Client: What surface of the target does the binder cover?

Consultant: The target is a Knr4/Smi1-like domain-containing protein from Gammaproteobacteria. The starting binder, a nanobody, lies across a largely hydrophobic helix face, the neighbouring strands and several polar loops. Every structure and outcome here is a computed prediction, with no assay behind it.

Client: These are the sequences, numbered sequentially along each chain rather than by an antibody scheme.

Target: MSNIENLKHILNPPLDPLETDTDWDPVENQLGIKLPQDYKDFITSYGTGSVDSFLWIFNPFSKNQNINLFKCLETYREVFEYLDKNTSEIAIFSLFPAARGLLPFAATDNGDVLFWLVDGDPENWSIVINDARQDEYEKFDVSLVAFLTDILSNKLKSDVLPVGFPTENPSFRSIC

Starting nanobody: EVQLVESGGGLVQAGGSLRLSCVASGIHFRSPFLAWYRQPPGNERDWVATIAFGRTYYADSVKGRFTVSRDNAKNTLYLQMNSLEPEDTATYYCWDFMNDIWGQGTLVTVSS

Backbone model:
Amino acid sequence: MSNIENLKHILNPPLDPLETDTDWDPVENQLGIKLPQDYKDFITSYGTGSVDSFLWIFNPFSKNQNINLFKCLETYREVFEYLDKNTSEIAIFSLFPAARGLLPFAATDNGDVLFWLVDGDPENWSIVINDARQDEYEKFDVSLVAFLTDILSNKLKSDVLPVGFPTENPSFRSIC
Amino acid sequence: EVQLVESGGGLVQAGGSLRLSCVASGIHFRSPFLAWYRQPPGNERDWVATIAFGRTYYADSVKGRFTVSRDNAKNTLYLQMNSLEPEDTATYYCWDFMNDIWGQGTLVTVSS
Repeated sequence: MSNIENLKHILNPPLDPLETDTDWDPVENQLGIKLPQDYKDFITSYGTGSVDSFLWIFNPFSKNQNINLFKCLETYREVFEYLDKNTSEIAIFSLFPAARGLLPFAATDNGDVLFWLVDGDPENWSIVINDARQDEYEKFDVSLVAFLTDILSNKLKSDVLPVGFPTENPSFRSIC
Repeated sequence: EVQLVESGGGLVQAGGSLRLSCVASGIHFRSPFLAWYRQPPGNERDWVATIAFGRTYYADSVKGRFTVSRDNAKNTLYLQMNSLEPEDTATYYCWDFMNDIWGQGTLVTVSS
């Protein structure tokens, strides 16, 4: 049974997903790596939008610079470069494409960022959540779609994500 | 529309303290990268402090005296300024790096 079908049971996809594409080759060529299949399935089924008006999965096909996968990675790299130039202290983690670097794929309205730990087979990448308020991280050894399914059904809890997420009836809102 | 509004500036004696607030509104995402800058009279805008990915960074001139923090429930960035010196006199701005937007500033005047 497809992991995406389990998610669709909990989080209804939109009828006309925004900013979808079926050609992932240019995206993966530009990144220089393969992406998890369930991430591609999520983008195909849901497109650009928010989960419970709070969590945004970055979409490489989006025109919105705040949620485009490439633009977000570029912006985060620019911040790290700025901090390196203007402080004696450097960020405590490495961004993709560094070896075993973090690849940002989602963010919350609280400024928390979700990353893949890029290590080995994309189907086995871990999810890392950075707390925007403090220098703390959570790690989950699950795929994106399994993570969403378990969080939205309350089978998995995060200490970083606020108690009000998810709502009792999680929803996806298409909005770019 | 996305807006940042600073408050809490004013006149304070050297050695005193102030707490600045920056409240964000109309934002789809709150950036994990928020910063304070200041512009002394007649000078360029200088970096003061950043909170990025939960970690805080400070310019050498303010380290140990200033503290940046955020309260996500109030959508507010704070700058606690202690042991103020006349050289801290400036207009203080907050900056949301992800959205590339600035507040309009709040004036801090430190008298000797």

Each step alters the nanobody and is compared with the running best. What does Thr56→Tyr/Met98→Leu do?

Consultant: It is about level by the score, so the starting design stays. In CDR2, Tyr56 only grazes target Glu89, where threonine has no steady partner. In CDR3, residue 98 trades target Tyr76 for Asn66, Cys72 and Thr75. Some contacts elsewhere lapse, so gains and losses may cancel.

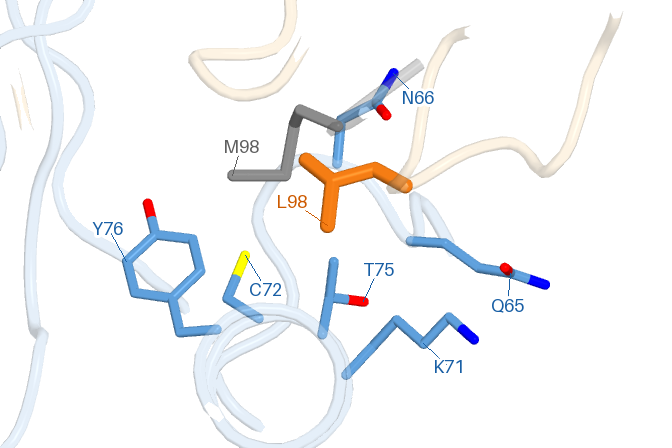
Met98→Leu near target Asn66, Cys72, Thr75 and Tyr76, with the old side chain gray, the new one orange and the target's residues blue. Each close-up shows one of several predicted models, with close polar atoms joined by dashes; the text goes by what most predictions agree on, which may be fewer bonds.

Client: And Arg30→Tyr/Tyr57→His?

Consultant: That pair is inferior by the score, and no reliable pose emerges. Arg30 in CDR1 lies against the target's acidic Asp109, while Tyr57 in CDR2 covers target Leu83, Thr87 and Glu89. Losing either the positive charge or the larger ring could be responsible.

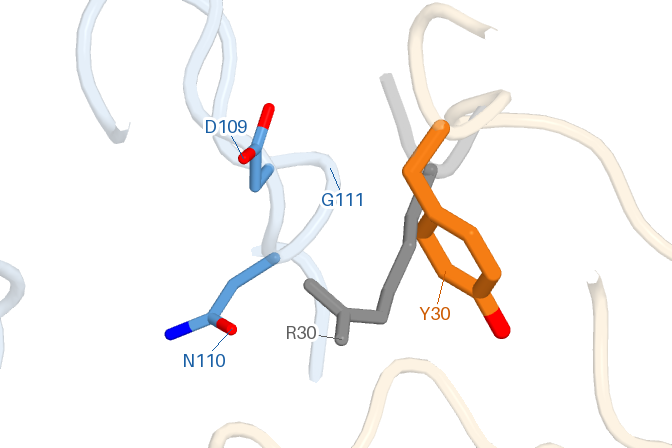
Arg30→Tyr beside target Asp109, Asn110 and Gly111.

Client: What about Arg55→Lys/Thr56→Lys, both in CDR2?

Consultant: This design is superior by the score and becomes the running best. Lys55 keeps arginine's contact with target Asp135 but loses Ile92, and residue 56 still has no steady partner. Added positive charge may suit the target's acidic Glu89 and Asp135, though the contacts themselves don't explain the gain.

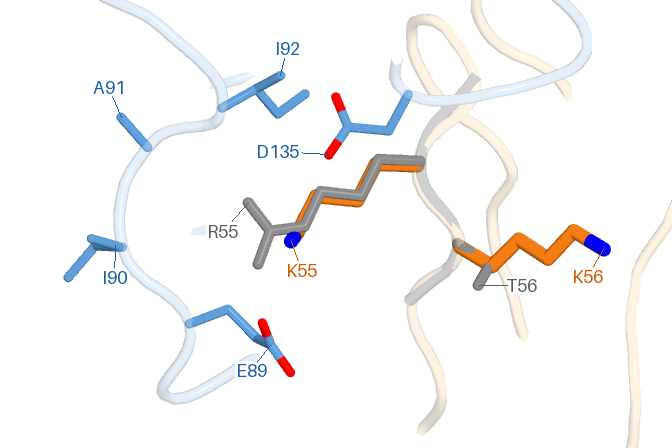
Arg55→Lys/Thr56→Lys near target Glu89, Ile92 and Asp135.

Client: How does Phe33→Trp fare in CDR1?

Consultant: It is far inferior by the score. Phe33 rests on Val79 and Tyr82 of the target helix, whereas the tryptophan variant has no dependable placement. The larger double ring probably doesn't fit there.

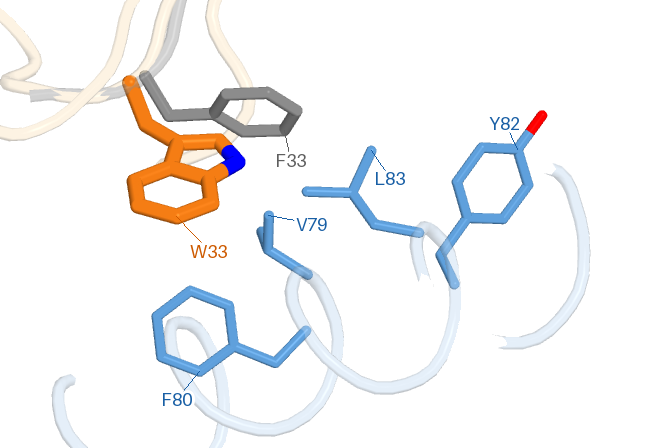
Phe33→Trp against target Val79, Tyr82 and Leu83.

Client: Does Asn99→Arg in CDR3 matter?

Consultant: By the score it is essentially unchanged, and it is not carried forward. Asn99 hydrogen-bonds to target Asn66, which arginine merely brushes. That bond seems to contribute little.

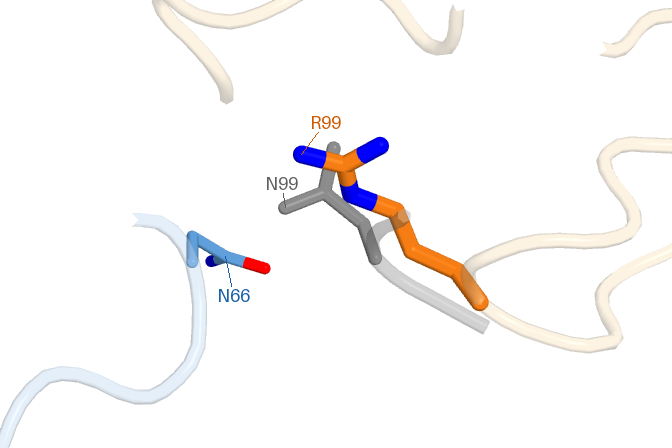
Asn99→Arg next to target Asn66.

Client: What happens with Arg30→Tyr/Lys55→Tyr?

Consultant: The result is far inferior by the score, with no trustworthy pose. In the running best, Arg30 touches target Trp56 and forms a salt bridge with Asp109, while Lys55 meets target Asp135. Removing two positive charges beside acidic residues plausibly hurts. Both unsuccessful pairs containing Tyr30 cast suspicion on it, but neither isolates it.

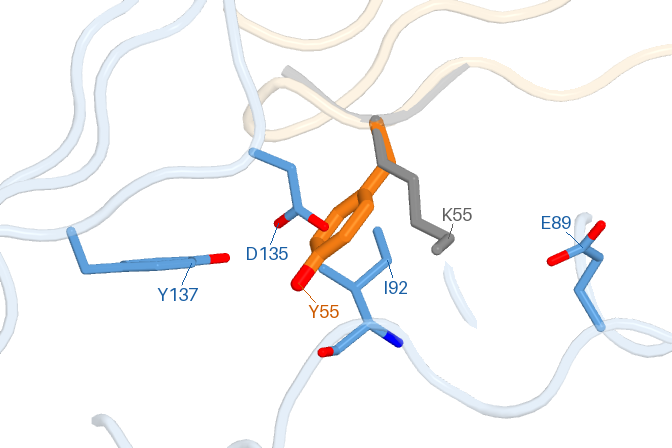
Lys55→Tyr near target Glu89, Ile92 and Asp135, with the variant laid onto the earlier design's pose.

Client: And Phe29→Tyr in CDR1?

Consultant: It comes out inferior by the score. Phe29 makes a backbone-to-backbone hydrogen bond with target Asp109, and with tyrosine the pose becomes uncertain. A side-chain change need not break such a bond, so perhaps the added hydroxyl crowds the loop.

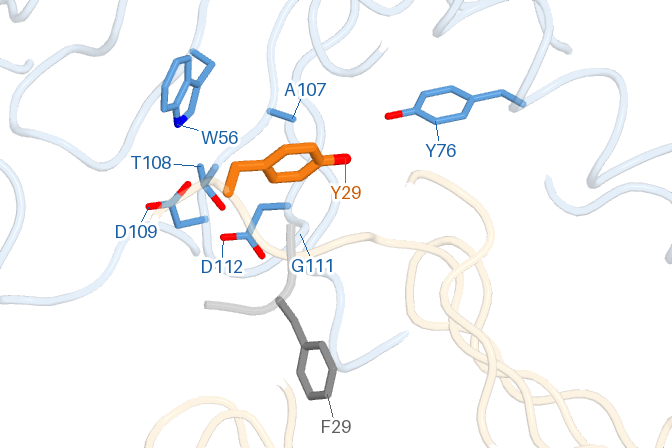
Phe29→Tyr near target Trp56, Thr108 and Asp109, with the variant laid onto the earlier design's pose.

Client: What comes of His28→Ile/Arg30→His, also in CDR1?

Consultant: Far superior by the score, this is the new running best. His28 touches only target Asp109, but Ile28 nestles against Trp56, Asn66, Ile67 and Cys176 and hydrogen-bonds through its backbone to Asn66. His30 gives up arginine's salt bridge, settles on target Phe58, Asn66 and Ala107, and bonds to the Asn66 backbone. The binder's Ile27 also reaches target Ile175. CDR1 appears to gain a hydrophobic anchor braced by hydrogen bonds, though the credit can't be divided between the changes.

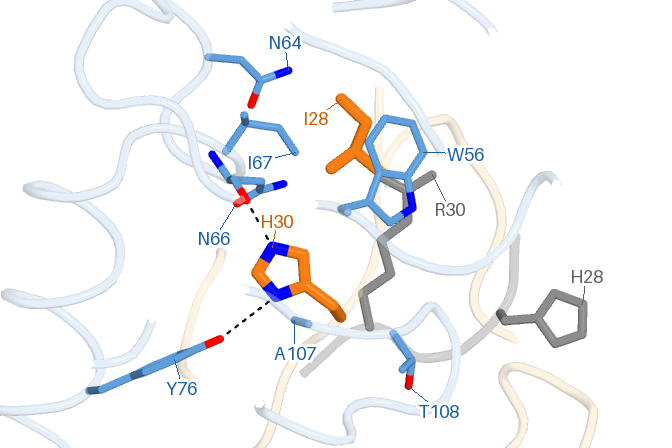
His28→Ile/Arg30→His among target Trp56, Asn66, Ile67 and Ala107.

Client: What does Gly54→Ser do in CDR2?

Consultant: It makes the design far inferior by the score, without a credible pose. Gly54 pairs its backbone with that of target Asp135. Such a close approach may leave no room for a side chain, or require backbone angles that glycine adopts most easily.

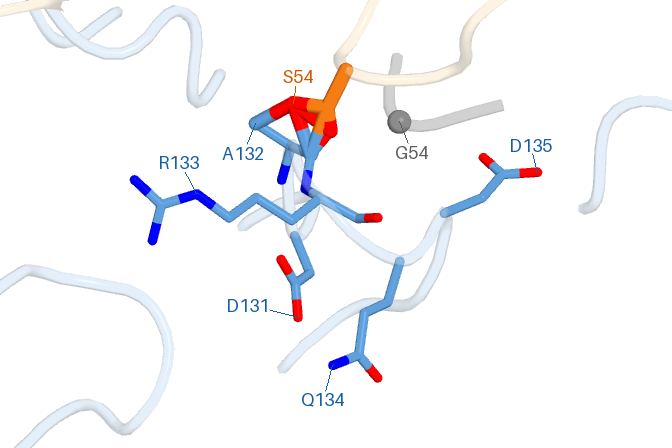
Gly54→Ser beside the target loop from Asp131 to Asp135.

Client: How about Ile28→Pro/Phe29→Leu?

Consultant: That combination is far inferior by the score. Pro28 touches only target Asp109, abandoning the patch around Trp56 and Ile67, and proline has no backbone NH to donate a hydrogen bond. The binder's His30 loses its bond to target Asn66 too. Residue 29 makes only glancing contact before and after, so proline is the likelier cause.

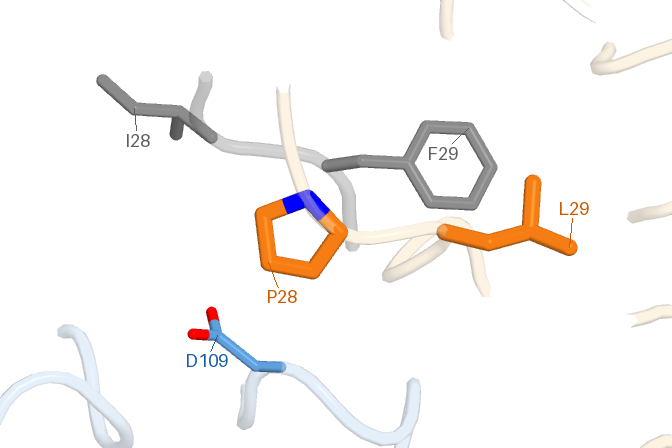
Ile28→Pro/Phe29→Leu near target Asp109, with the old binder laid onto the new pose.

Client: And Ile28→Met/Phe53→Val?

Consultant: By the score it is far inferior, and the binder finds no convincing position. Phe53 in CDR2 fills a target pocket lined by Tyr76, Val79, Phe80, Val113 and Phe115, and its backbone bonds to Asn130. Valine would probably leave much of that empty, while flexible methionine may fit Ile28's patch less snugly. Either could account for the drop.

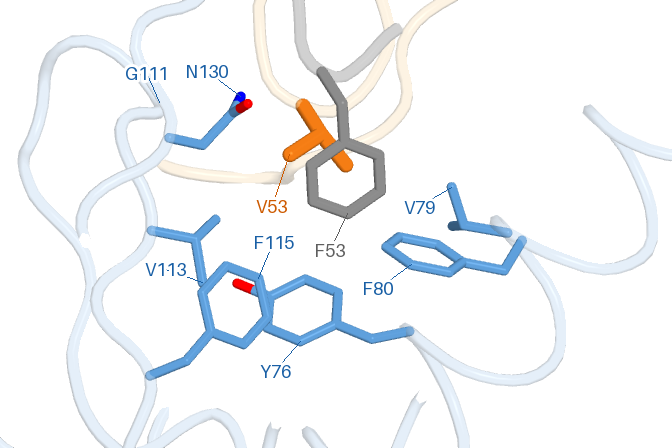
Phe53→Val among target Tyr76, Phe80, Val113 and Phe115.

Client: What of Gly54→Tyr/Tyr57→Phe?

Consultant: This too is far inferior by the score. Tyr54 hydrogen-bonds to target Asp112 and touches Asn130, Ala132 and Gln134, but the backbone pairing with Asp135 disappears, as do the backbone bonds of the binder's Ile28 and Phe53. Phe57 keeps target Leu83 and Thr87 and adds Glu89. Given the serine result, losing glycine is the likely problem.

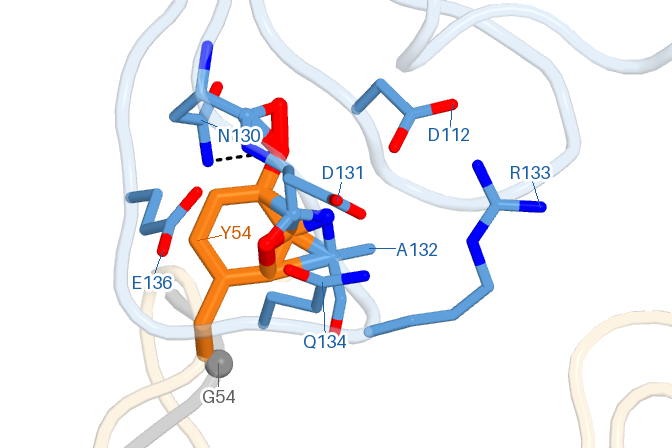
Gly54→Tyr near target Asp112, Asn130, Ala132 and Gln134.

Client: Where does His30→Pro land?

Consultant: It is far inferior by the score. Proline only skims target Asp109, losing histidine's packing on Phe58 and Ala107 and its bond to the Asn66 backbone. The pose shifts, and the binder's Ile28 loses its own bond to Asn66, suggesting that these CDR1 positions support each other.

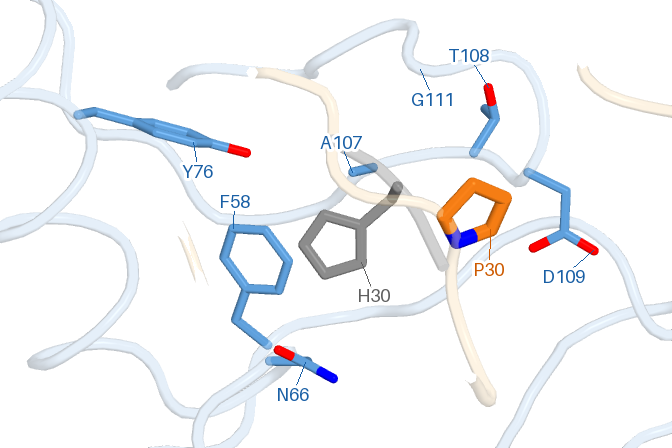
His30→Pro near target Phe58, Asn66, Ala107 and Asp109.

Client: And Phe29→Thr?

Consultant: Threonine is superior by the score and joins the running best. Phe29 grazes target Thr108 and Asp109, and Thr29 grazes just Asp109. Elsewhere, the binder's framework Asp71 gains a backbone bond to target Arg133 and its Met98 reaches Asn66, while other contacts fade. Direct contacts don't explain the gain; a smaller residue may let the loop settle, consistent with tyrosine's result.

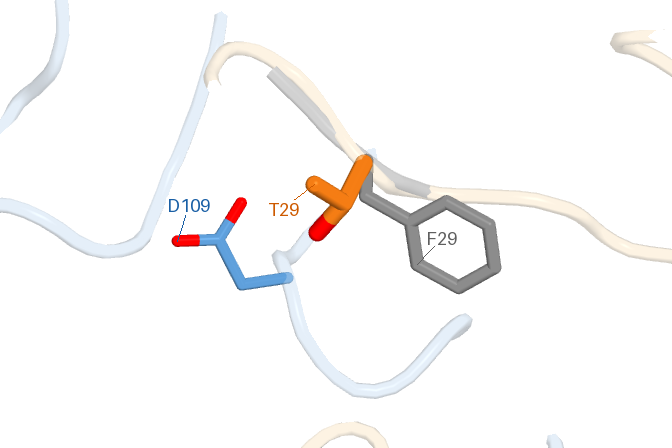
Phe29→Thr beside target Asp109.

Client: What follows from Ile27→Ala/Tyr57→Val?

Consultant: The design is far inferior by the score. Ala27 hardly reaches target Ile175, which isoleucine packs against. Val57 loses target Leu83 and only brushes Asn86 and Thr87. Both changes shrink side chains that cover hydrophobic surface, so either or both may be costly.

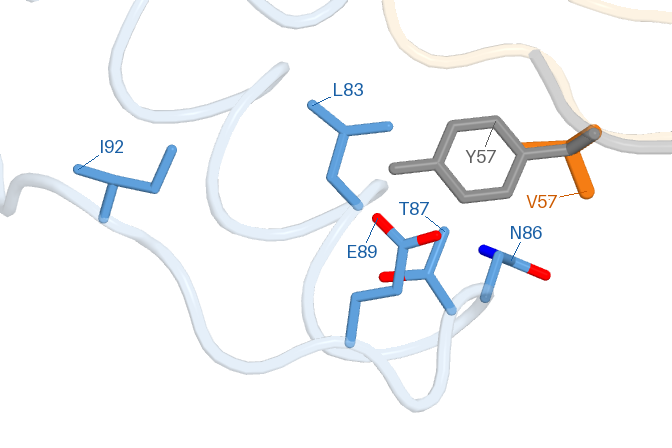
Tyr57→Val near target Leu83, Asn86 and Thr87.

Client: How does Pro32→Ser in CDR1 compare?

Consultant: It is inferior by the score. Proline sits against target Tyr76, whereas serine makes only faint contact with Tyr76, Val79, Gly111 and Val113. Proline's rigid, nonpolar ring likely suits this hydrophobic spot better than a small hydroxyl does.

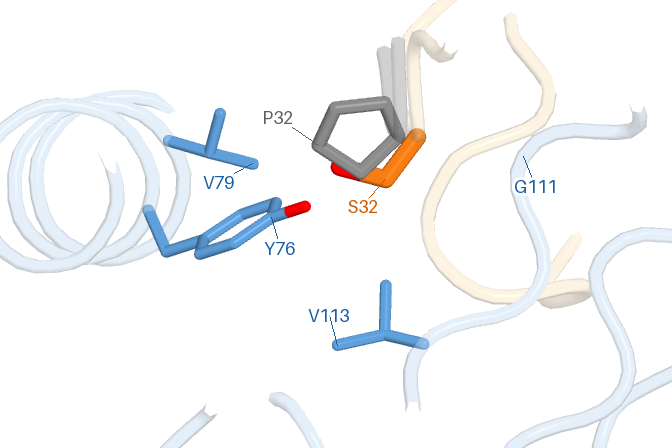
Pro32→Ser near target Tyr76, Val79, Gly111 and Val113.

Client: And Phe33→Pro?

Consultant: That change is far inferior by the score. Phe33 now spans target Val79, Tyr82 and Leu83, while proline reaches only Tyr76 and Val79. The pose moves, and the binder's Ile27 and Ile28 lose key contacts. Together with the tryptophan result, this suggests the site needs phenylalanine's size and shape.

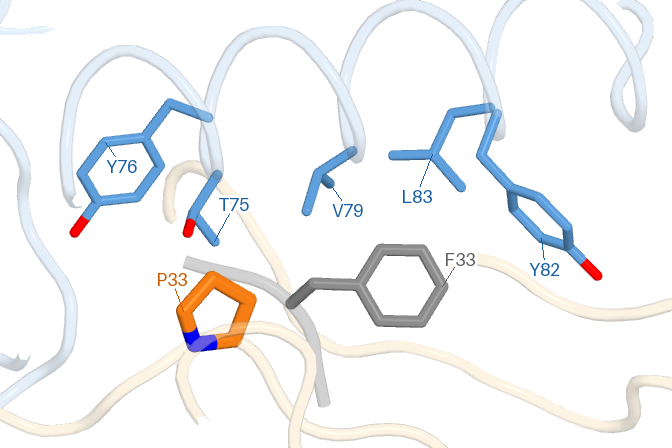
Phe33→Pro along target Tyr76, Val79, Tyr82 and Leu83.

Client: What about Phe53→Ile/Tyr57→Phe?

Consultant: By the score, the pair is far inferior. Ile53 retains target Tyr76, Phe80, Val113 and Asn130, but loses Val79, Phe93 and the backbone bond to Asn130. Phe57 again keeps its packing and adds target Glu89. An underfilled pocket is the likelier explanation, although Phe57 never appears alone and can't be cleared.

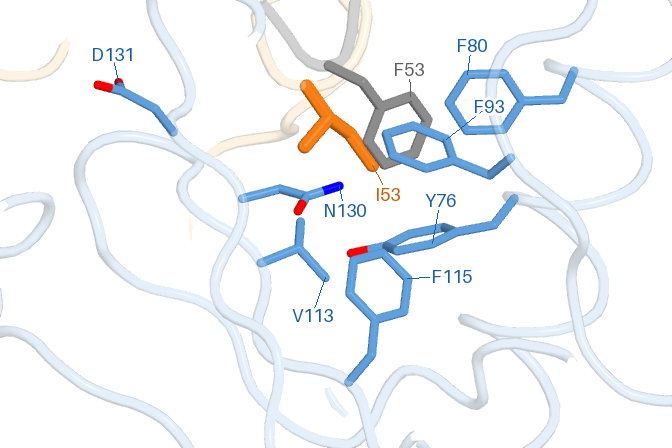
Phe53→Ile among target Tyr76, Phe80, Phe93 and Asn130.

Client: Which design is best overall?

Consultant: The one carrying His28→Ile/Phe29→Thr/Arg30→His/Arg55→Lys/Thr56→Lys. It is far superior to the start by the score and has a confidently predicted interface.

Its sequence: EVQLVESGGGLVQAGGSLRLSCVASGIITHSPFLAWYRQPPGNERDWVATIAFGKKYYADSVKGRFTVSRDNAKNTLYLQMNSLEPEDTATYYCWDFMNDIWGQGTLVTVSS

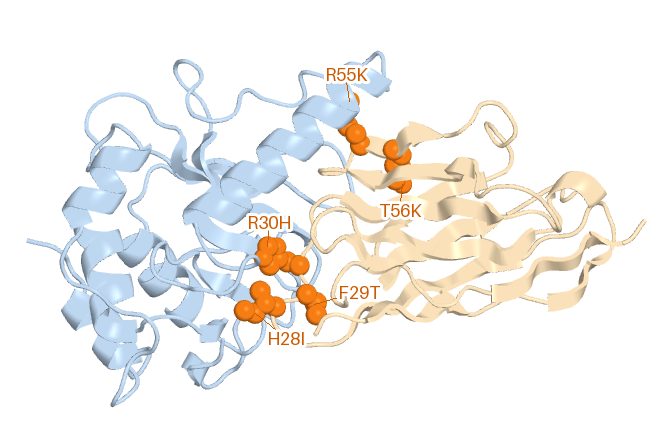
The whole final complex, with the target pale blue, the binder pale orange and the side chains that differ from the start as orange spheres.

Client: So what does this target want from a binder?

Consultant: In CDR1, the predictions favor hydrophobic Ile27 on target Ile175, Ile28 on Trp56 and Ile67, and His30 on Phe58 and Ala107, with the latter two binder residues hydrogen-bonding to target Asn66. Between them, small Thr29 does better than an aromatic ring. The binder's Pro32 and Phe33 suit the target helix from Tyr76 to Leu83, which CDR3's Phe97 and Met98 also help cover.

In CDR2, they favor aromatic Phe53 in the pocket around target Tyr76 and Phe80, Gly54 against the Asp135 backbone, and Tyr57 over Leu83 and Thr87. Lys55, introduced alongside Lys56, forms salt bridges with target Glu89 and Asp135 in the final model.

Single changes argue against a side chain at binder position 54, tyrosine at 29, proline at 30, serine at 32, and tryptophan or proline at 33. Paired changes argue less firmly against proline at 28, tyrosine at 30 or 55, and smaller side chains at 27, 53 or 57.